# Nanobody mutations at the surface of a SnoaL-like domain

An arginine stood out on one strand of the target, a bacterial SnoaL-like domain-containing protein, offering a nanobody both a charge to pair with and a long side chain to lean against. All the structures and outcomes here were computed, and none was measured.

Target sequence: MTTSEIATVLAWHDALNAADIETLVALSTDDIDIGDAHGAVQGHDALRGWASSLTTTAELGRMYVHHGVVVVEQKITSGEDPGIARTGAAAFRVVQDHVASVFRHEDLASALAATELTEDDLVD

Starting nanobody: EVQLVESGGGLVQPGGSLRLSCAASGFTISDYAMSWVRQAPGKGLEWIGRISDGGSTKYNPSLKSLVTISRDNSKNTLYLQMNSLRAEDTATYYCARDSWGFPLSISLSFAMSYWGQGTTVTVSS

Here is the predicted structure of the unmutated complex.
């Protein structure tokens, strides 16, 4: 259900950028995994802490979807240094219209390799 | 609560075969990617392979001729078939729920959210 997965990720992303923590939690599974190259945390309490401490916002670029996995390209802007932006990516797993995991990658290539999504999975 | 329990380990002669099982509870195994990982005595973690949510498999290139990953969704169970076993395949074998997919950008220990306790395979004459 590519449309359902996309809608879930977009709503989750919008909630995060708006600092709407209660909506973010409501769109997440009880045991949601949140991670990056430095480590991972789990659960709603960890999600609240992670989201509240985030100093960046992201604009979404290319999106890839396959069987509950969504990879999105991101342009990441620091709130502390708004003139600095970088490209990254996030890998999402969606289970029953809830985000079950989100893992931030340094670039699109690494997120695609990790999830085994390919250019055939690209969504417009 | 999420639990993963591996079984099927033991002593096997070189050249032998062994099938390991991983019984999952607390989640539906086909909603997630699942990985097998091993750790030989005194060594680090080595990723063996993964079966995705959709059922496709990918393997560590150095092990791909020796292993096959499958699952039985009706039993909520993951399997690792190993053939032509060698002494260097002696290790503790773990199944894990794979959050992001290994191998290229992320530490193996951070890519998996739940781990079983492991089952030990010893390949010896």
């Amino acid at each position: 259900m590519t449309t359902s997965e996309i809608a879930t990720v977009l709503a989750w992303h919008d909630a995060l950028n708006a600092a709407d923590i209660e909506t973010l939690v409501a769109l997440s599974t009880d045991d949601i995994d949140i991670g990056d190259a430095h480590g991972a945390v789990q659960g709603h309490d960890a999600l609240r802490g992670w989201a509240s401490s985030l100093t960046t916002t992201a604009e979404l670029g290319r999106m890839y979807v396959h069987h509950g996995v969504v990879v999105v390209e991101q342009k990441i802007t620091s709130g502390e240094d708004p003139g600095i932006a970088r490209t990254g990516a996030a890998a999402f797993r969606v289970v029953q219209d809830h985000v079950a995991s989100v893992f931030r990658h340094e670039d699109l290539a690494s997120a695609l390799a990790a999830t085994e999504l390919t250019e055939d999975d690209l969504v417009d | 609560e999420v639990q993963l329990v591996e079984s099927g380990g033991g002593l096997v002669q070189p050249g032998g075969s062994l099938r390991l099982s991983c019984a999952a509870s607390g989640f539906t195994i086909s909603d997630y990617a699942m990985s097998w990982v091993r750790q030989a005595p005194g060594k680090g973690l080595e990723w063996i392979g993964r079966i995705s949510d959709g059922g496709s498999t990918k393997y560590n290139p150095s092990l791909k001729s020796l292993v096959t990953i499958s699952r039985d969704n009706s039993k909520n169970t993951l399997y690792l078939q190993m053939n032509s076993l060698r002494a260097e395949d002696t290790a503790t074998y773990y199944c894990a729920r794979d959050s992001w997919g290994f191998p290229l950008s992320i530490s193996l220990s951070f890519a998996m959210s739940y781990w079983g306790q492991g089952t030990t395979v010893t390949v010896s004459s």

Numbering runs sequentially along each chain rather than following an antibody scheme. That arginine, target Arg93, began in a salt bridge with binder Asp53. Binder Arg50 and Arg97 paired with target Glu116 and Asp31, respectively, while CDR1 rested on target Val95 and CDR3 lay across the strands bearing target Asp33 and Phe103. Each round was built on the running best and compared with it.

## The target's Asp33 and the edge of CDR2

Round 1, S99K, gave a predicted gain over the start. In CDR3, Ser99 had hydrogen-bonded to target Asp33. Lysine packed against that aspartate instead and kept the backbone hydrogen bond to target Ser101. A long, positive side chain plausibly suited this acidic spot, although no salt bridge appeared in this model. The variant became the running best.

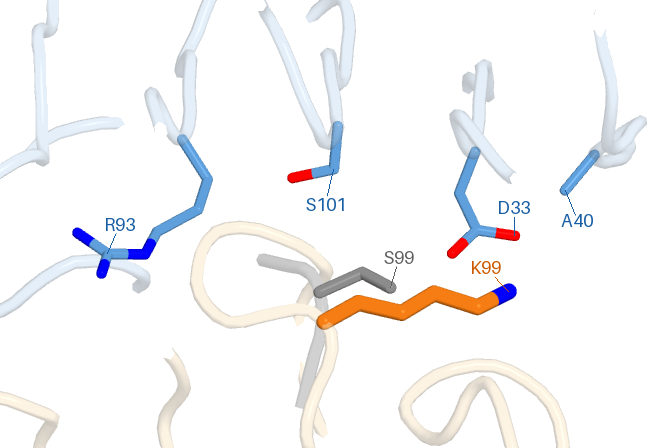
S99K beside target Asp33, Arg93 and Ser101, with the old side chain in gray, the new one in orange and target residues in blue. Throughout, dashed lines are the polar contacts of just the one model drawn; the text follows the consensus of the predictions, so the two can differ.

Round 2 combined I29F in CDR1 with S52R in CDR2 for a predicted gain, and both were carried forward. Neither residue at binder position 29 touched the target consistently. Nor had Ser52, but the longer arginine reached the backbone of target His67 with a hydrogen bond. Binder Lys99 also formed a salt bridge with target Asp33. These polar links may have helped, though the two mutations' shares could not be separated.

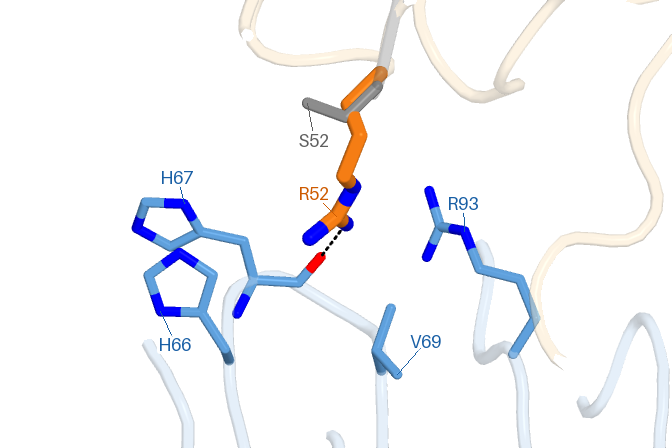
S52R with target His66, His67, Val69 and Arg93.

## CDR3 across the target's strands

G101F and F110L, both in CDR3, brought a predicted gain in round 3. Binder Gly101 had made a backbone hydrogen bond to target His105. Phenylalanine traded it for broad packing against target Ala91, Phe92, Arg93, Phe103, Ala114 and Thr115. Binder Leu110 stayed on target Gly39 and Ala40, without the old ring's contact with Phe103. Burying the new ring may have offset what was given up, and the pair joined the running best.

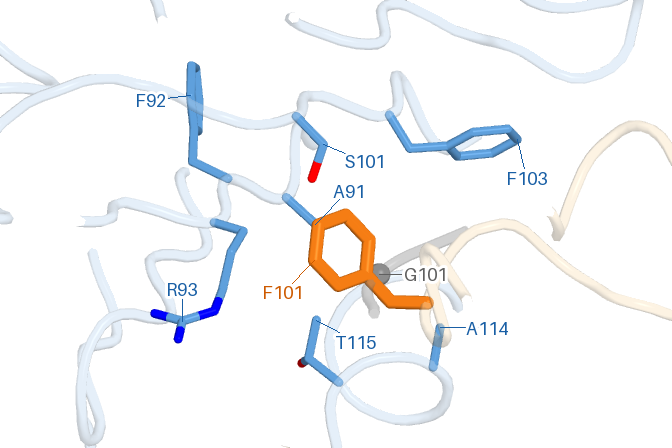
G101F among target Ala91, Phe92, Arg93, Phe103, Ala114 and Thr115.

Round 4 tried F101L with L110R, and the predicted loss was large. Binder Leu101 still lay against target Ala91, Phe92 and Arg93 but no longer reached Phe103, Ala114 or Thr115. Binder Arg110 exchanged the packing on target Gly39 and Ala40 for a hydrogen bond to the His38 backbone. Thinner nonpolar contact at either position could explain the result, and neither mutation was kept.

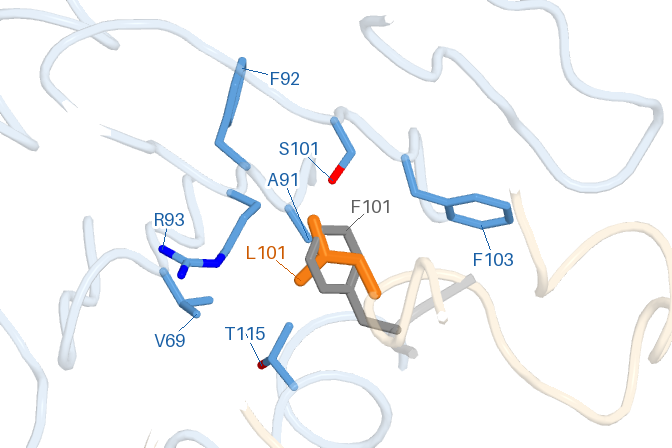
F101L with target Ala91, Phe92, Arg93, Ser101 and Phe103.

In round 5, D98V plus L110F produced a large predicted loss. Asp98 in CDR3 had held no steady contact, while Leu110 had covered target Gly39 and Ala40. The variant could not be placed on the target with confidence, so there were no new contacts to explain the outcome. Earlier designs had accommodated Phe110, which argued against the ring simply being too big.

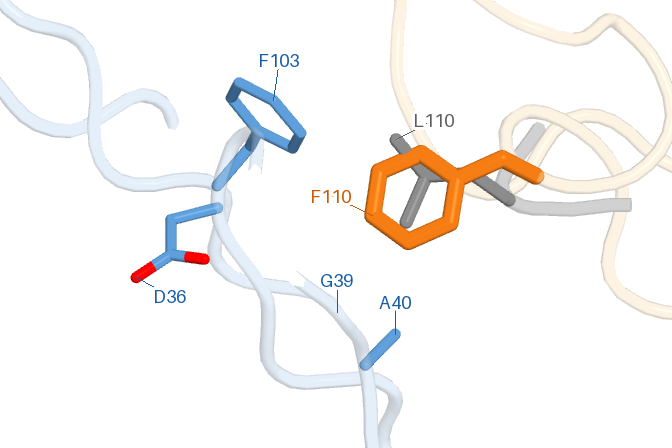
L110F near target Asp36, Gly39, Ala40 and Phe103.

Round 6 paired D98V with F101G and yielded a predicted gain, making this the running best. Binder Val98, like the aspartate, had no lasting target partner. Gly101 gave up the ring's packing and recovered its backbone hydrogen bond to target His105. Binder Trp100 added packing on target Arg93 and a backbone hydrogen bond to target Ser101, and binder Arg50 regained its salt bridge with target Glu116. Glycine may have let the loop settle differently. Since D98V also appeared in round 5, it evidently did not dictate either outcome alone.

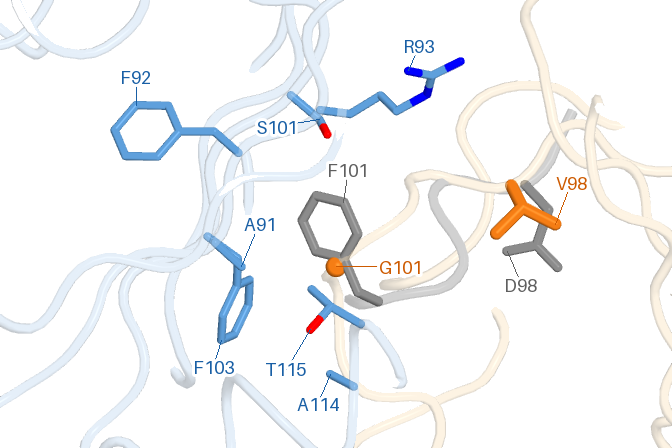
F101G and D98V with target Ala91, Arg93, Ser101, Phe103 and Thr115.

D53E and G101L came next, in round 7, with a large predicted loss. Binder Asp53 had paired with target Arg93, and Gly101 had bonded to target His105, but the variant had no reliable pose. Glutamate kept the charge while lengthening the side chain, and leucine added bulk and restricted the backbone. Either could have upset the fit.

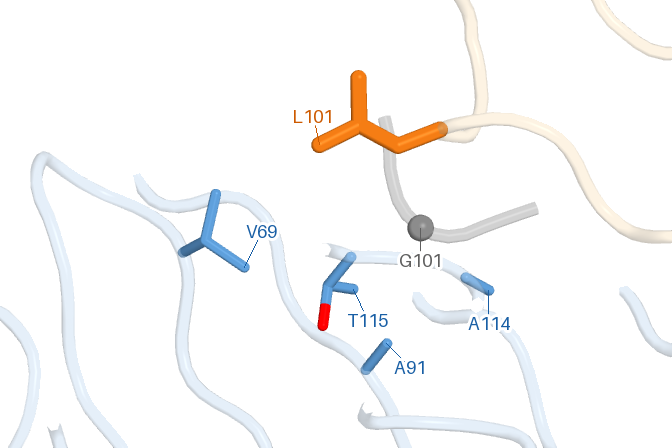
G101L beside target Val69, Ala91, Ala114 and Thr115.

Round 8 introduced R97S and F102N, which together caused a large predicted loss. In CDR3, Arg97 had formed a salt bridge with target Asp31, and Phe102 had spread over target Asp33, Ile34, Gly35, Ala40, Val102 and Phe103. No convincing complex emerged, probably because small, neutral polar residues could replace neither the charge nor the aromatic surface.

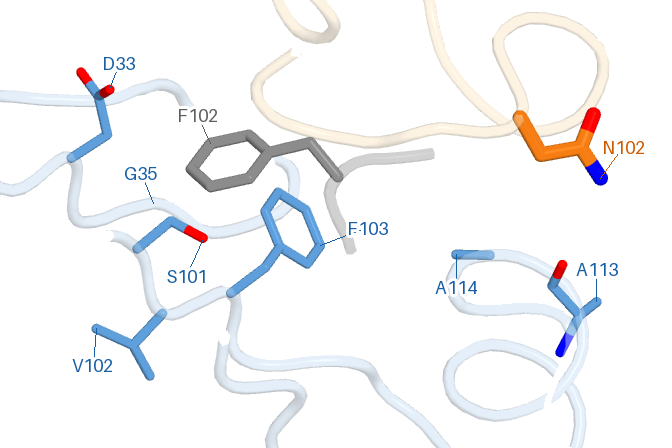
F102N, overlaid on the earlier design's pose, with target Asp33, Gly35, Val102 and Phe103.

With G101S and F102V, round 9 also ended in a large predicted loss. The binding mode was left uncertain, so only the old contacts offered clues. Valine was probably too short to cover the target strands around Gly35 and Phe103 as the ring had, and serine may have disturbed the backbone approach to target His105.

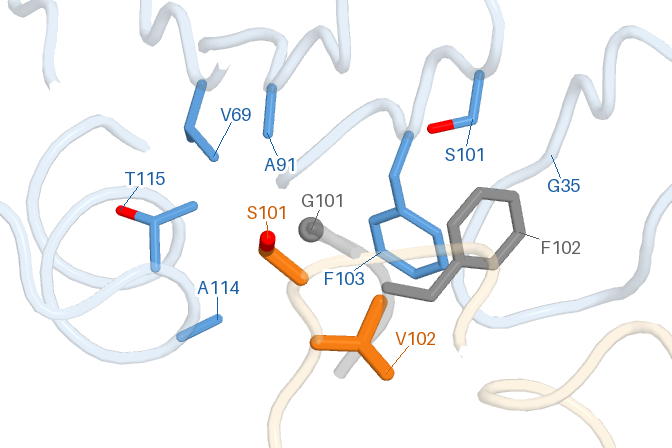
F102V and G101S near target Gly35, Ala91, Ser101 and Phe103.

Round 10 tested G101A alone, and the result was a large predicted loss. Alanine kept the backbone hydrogen bond to target His105 and even touched target Ala91. However, binder Trp100 lost its hydrogen bond to the target Thr115 backbone and its packing on Glu116, while binder Phe102 came off target Ile34. The added methyl group seemed to displace its neighbours without offering the broad packing that phenylalanine had supplied in round 3.

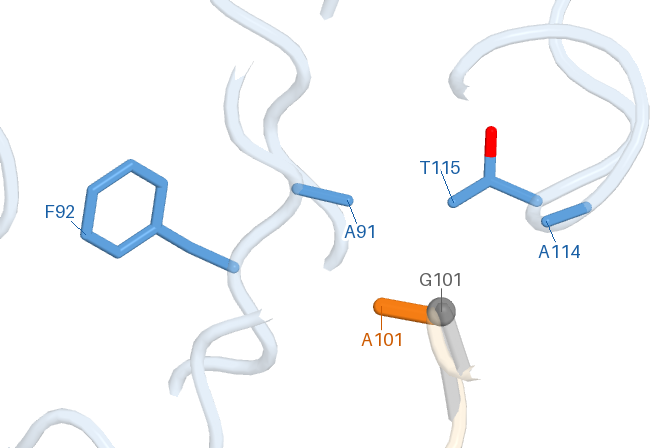
G101A with target Ala91, Phe92, Ala114 and Thr115.

Combining F102M with P103L in round 11 led to a large predicted loss. Binder Phe102 had lain across the target strands, with Pro103 resting on target Phe103 and His105. The variant found no dependable placement. Swapping a flat ring and a rigid proline for flexible side chains may have cost the loop its shape, even though both replacements were hydrophobic.

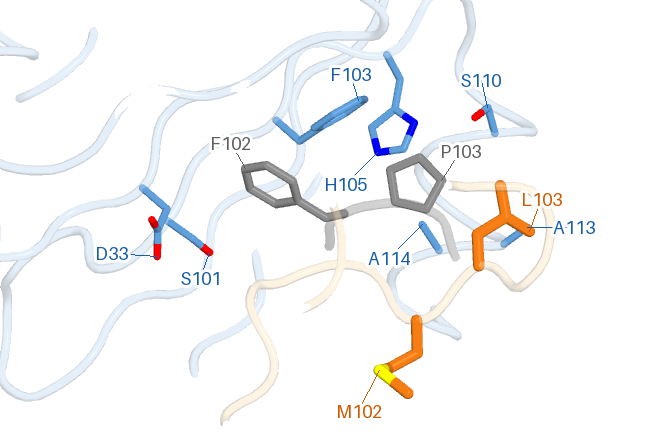
F102M and P103L, overlaid on the earlier design's pose, with target Asp33, Phe103 and His105.

## The polar rim around CDR1 and CDR3

Round 12, D31I in CDR1 with Y114K in CDR3, registered a large predicted loss. Binder Ile31 retained the backbone hydrogen bond to target Arg93 but lacked the aspartate's hydrogen bond to target Gln96 and its contact with Val95. Binder Tyr114 had hydrogen-bonded to target Asp31 and Gln42, whereas lysine found no steady partner despite its complementary charge. The salt bridge from binder Asp53 to target Arg93 went too, suggesting a wider loosening of the rim.

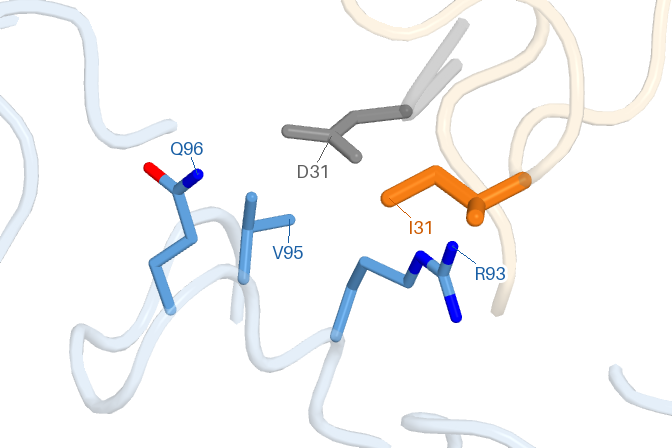
D31I beside target Arg93, Val95 and Gln96.

For A33P and K99N in round 13, the outcome was a predicted loss. Ala33 in CDR1 had made no regular contact, and proline only grazed target Arg93. Binder Asn99 hydrogen-bonded to target Asp33 but, being neutral, could not keep lysine's salt bridge. Binder Trp100 also lost its contacts with target Arg93 and Ser101. The missing charge was a plausible cause, though proline may have contributed.

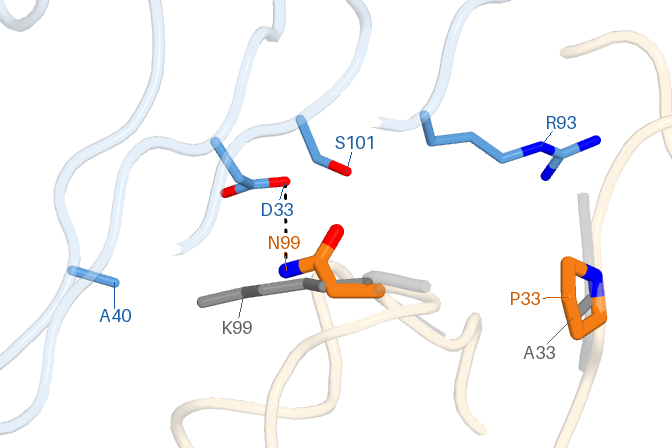
K99N and A33P with target Asp33, Ala40, Arg93 and Ser101.

## CDR3 beside the target's Val69 and Thr115

Round 14 put D53E together with W100P, at a large predicted loss. Binder Glu53 preserved the salt bridge to target Arg93. Trp100 had packed against target Val69, Arg93, Thr115 and Glu116, with hydrogen bonds to Ser101 and Thr115, and proline kept only the Arg93 contact. That pointed toward the missing tryptophan, although the mutation was not tested alone.

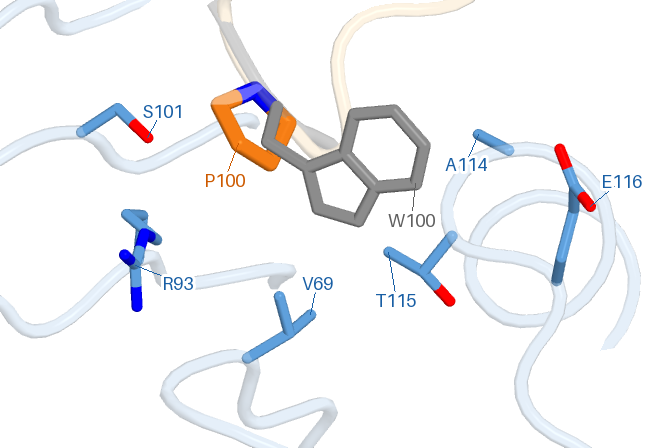
W100P among target Val69, Arg93, Ser101, Thr115 and Glu116.

W100P returned alongside S113D in round 15, again giving a large predicted loss. Proline reached target Val69 and Arg93, but it had neither an indole ring nor a backbone NH to offer. Binder position 113 only brushed the target before and after. New contacts from binder Arg52 to target Glu116 apparently did not compensate, and binder Asp53 lost its salt bridge to target Arg93.

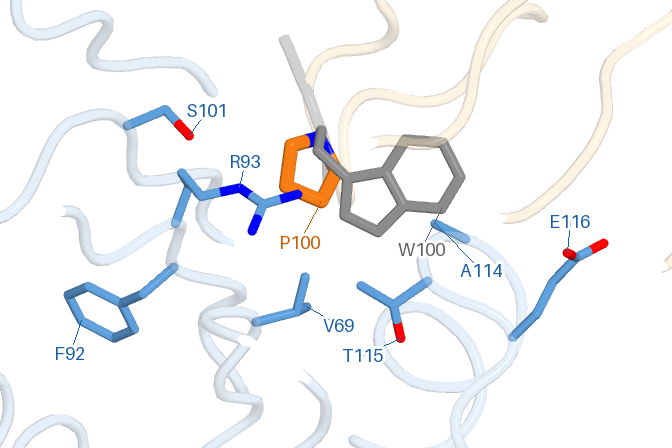
W100P with target Val69, Phe92, Arg93, Thr115 and Glu116.

In round 16, G101D and I106A resulted in a large predicted loss. Binder Asp101 lacked glycine's bond to target His105 and merely skimmed target Val69, Ala114 and Thr115, a largely nonpolar setting that probably disfavoured a charge. Shortening binder Ile106 removed its contact with target Ala37. The nanobody shifted, losing the Lys99 salt bridge to target Asp33 and the Trp100 packing on target Val69 and Arg93.

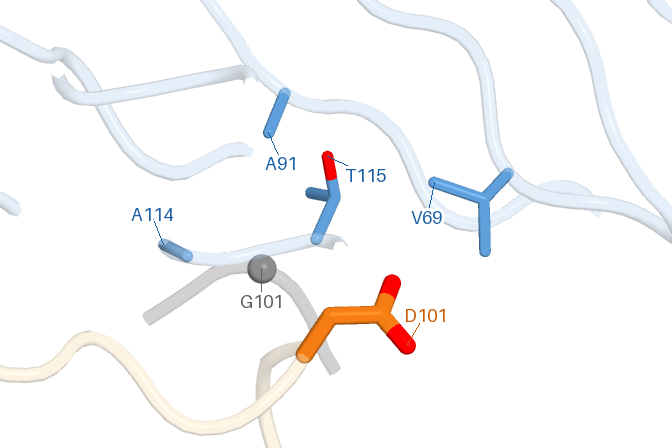
G101D near target Val69, Ala114 and Thr115.

## The whole interface

The best design overall came from round 6. It carried I29F, S52R, D98V, S99K and F110L, which together amounted to a large predicted gain over the start, with a confidently modelled interface.

Final nanobody: EVQLVESGGGLVQPGGSLRLSCAASGFTFSDYAMSWVRQAPGKGLEWIGRIRDGGSTKYNPSLKSLVTISRDNSKNTLYLQMNSLRAEDTATYYCARVKWGFPLSISLSLAMSYWGQGTTVTVSS

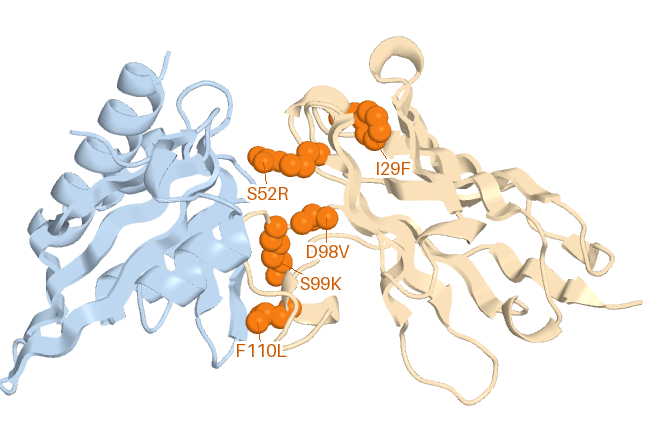
The final complex, with the target in pale blue, the binder in pale orange and side chains that differ from the start as orange spheres.

The predictions favoured a binder built around a CDR3 core of Trp100, Gly101, Phe102 and Pro103. Tryptophan spanned target Val69, Arg93 and Thr115, phenylalanine covered the strands around target Gly35 and Phe103, and proline rested by target His105. Between the aromatics, glycine was preferred. Phenylalanine was workable there in another background, but every variant with alanine, serine, leucine or aspartate was a large predicted loss. Nonpolar Ile106 and Leu110 extended the binder's coverage to target Ala37, Gly39 and Ala40.

Around that core, the models favoured matched charges: binder Lys99 with target Asp33, binder Arg97 with target Asp31, binder Arg50 with target Glu116, and binder Asp53 with target Arg93. The binder's own Asp31 and Tyr114 added hydrogen bonds at the rim. Most of these preferences rested on paired mutations or on contacts alone, but the predictions argued against shrinking the core aromatics, crowding the glycine or stripping the rim of its polar partners.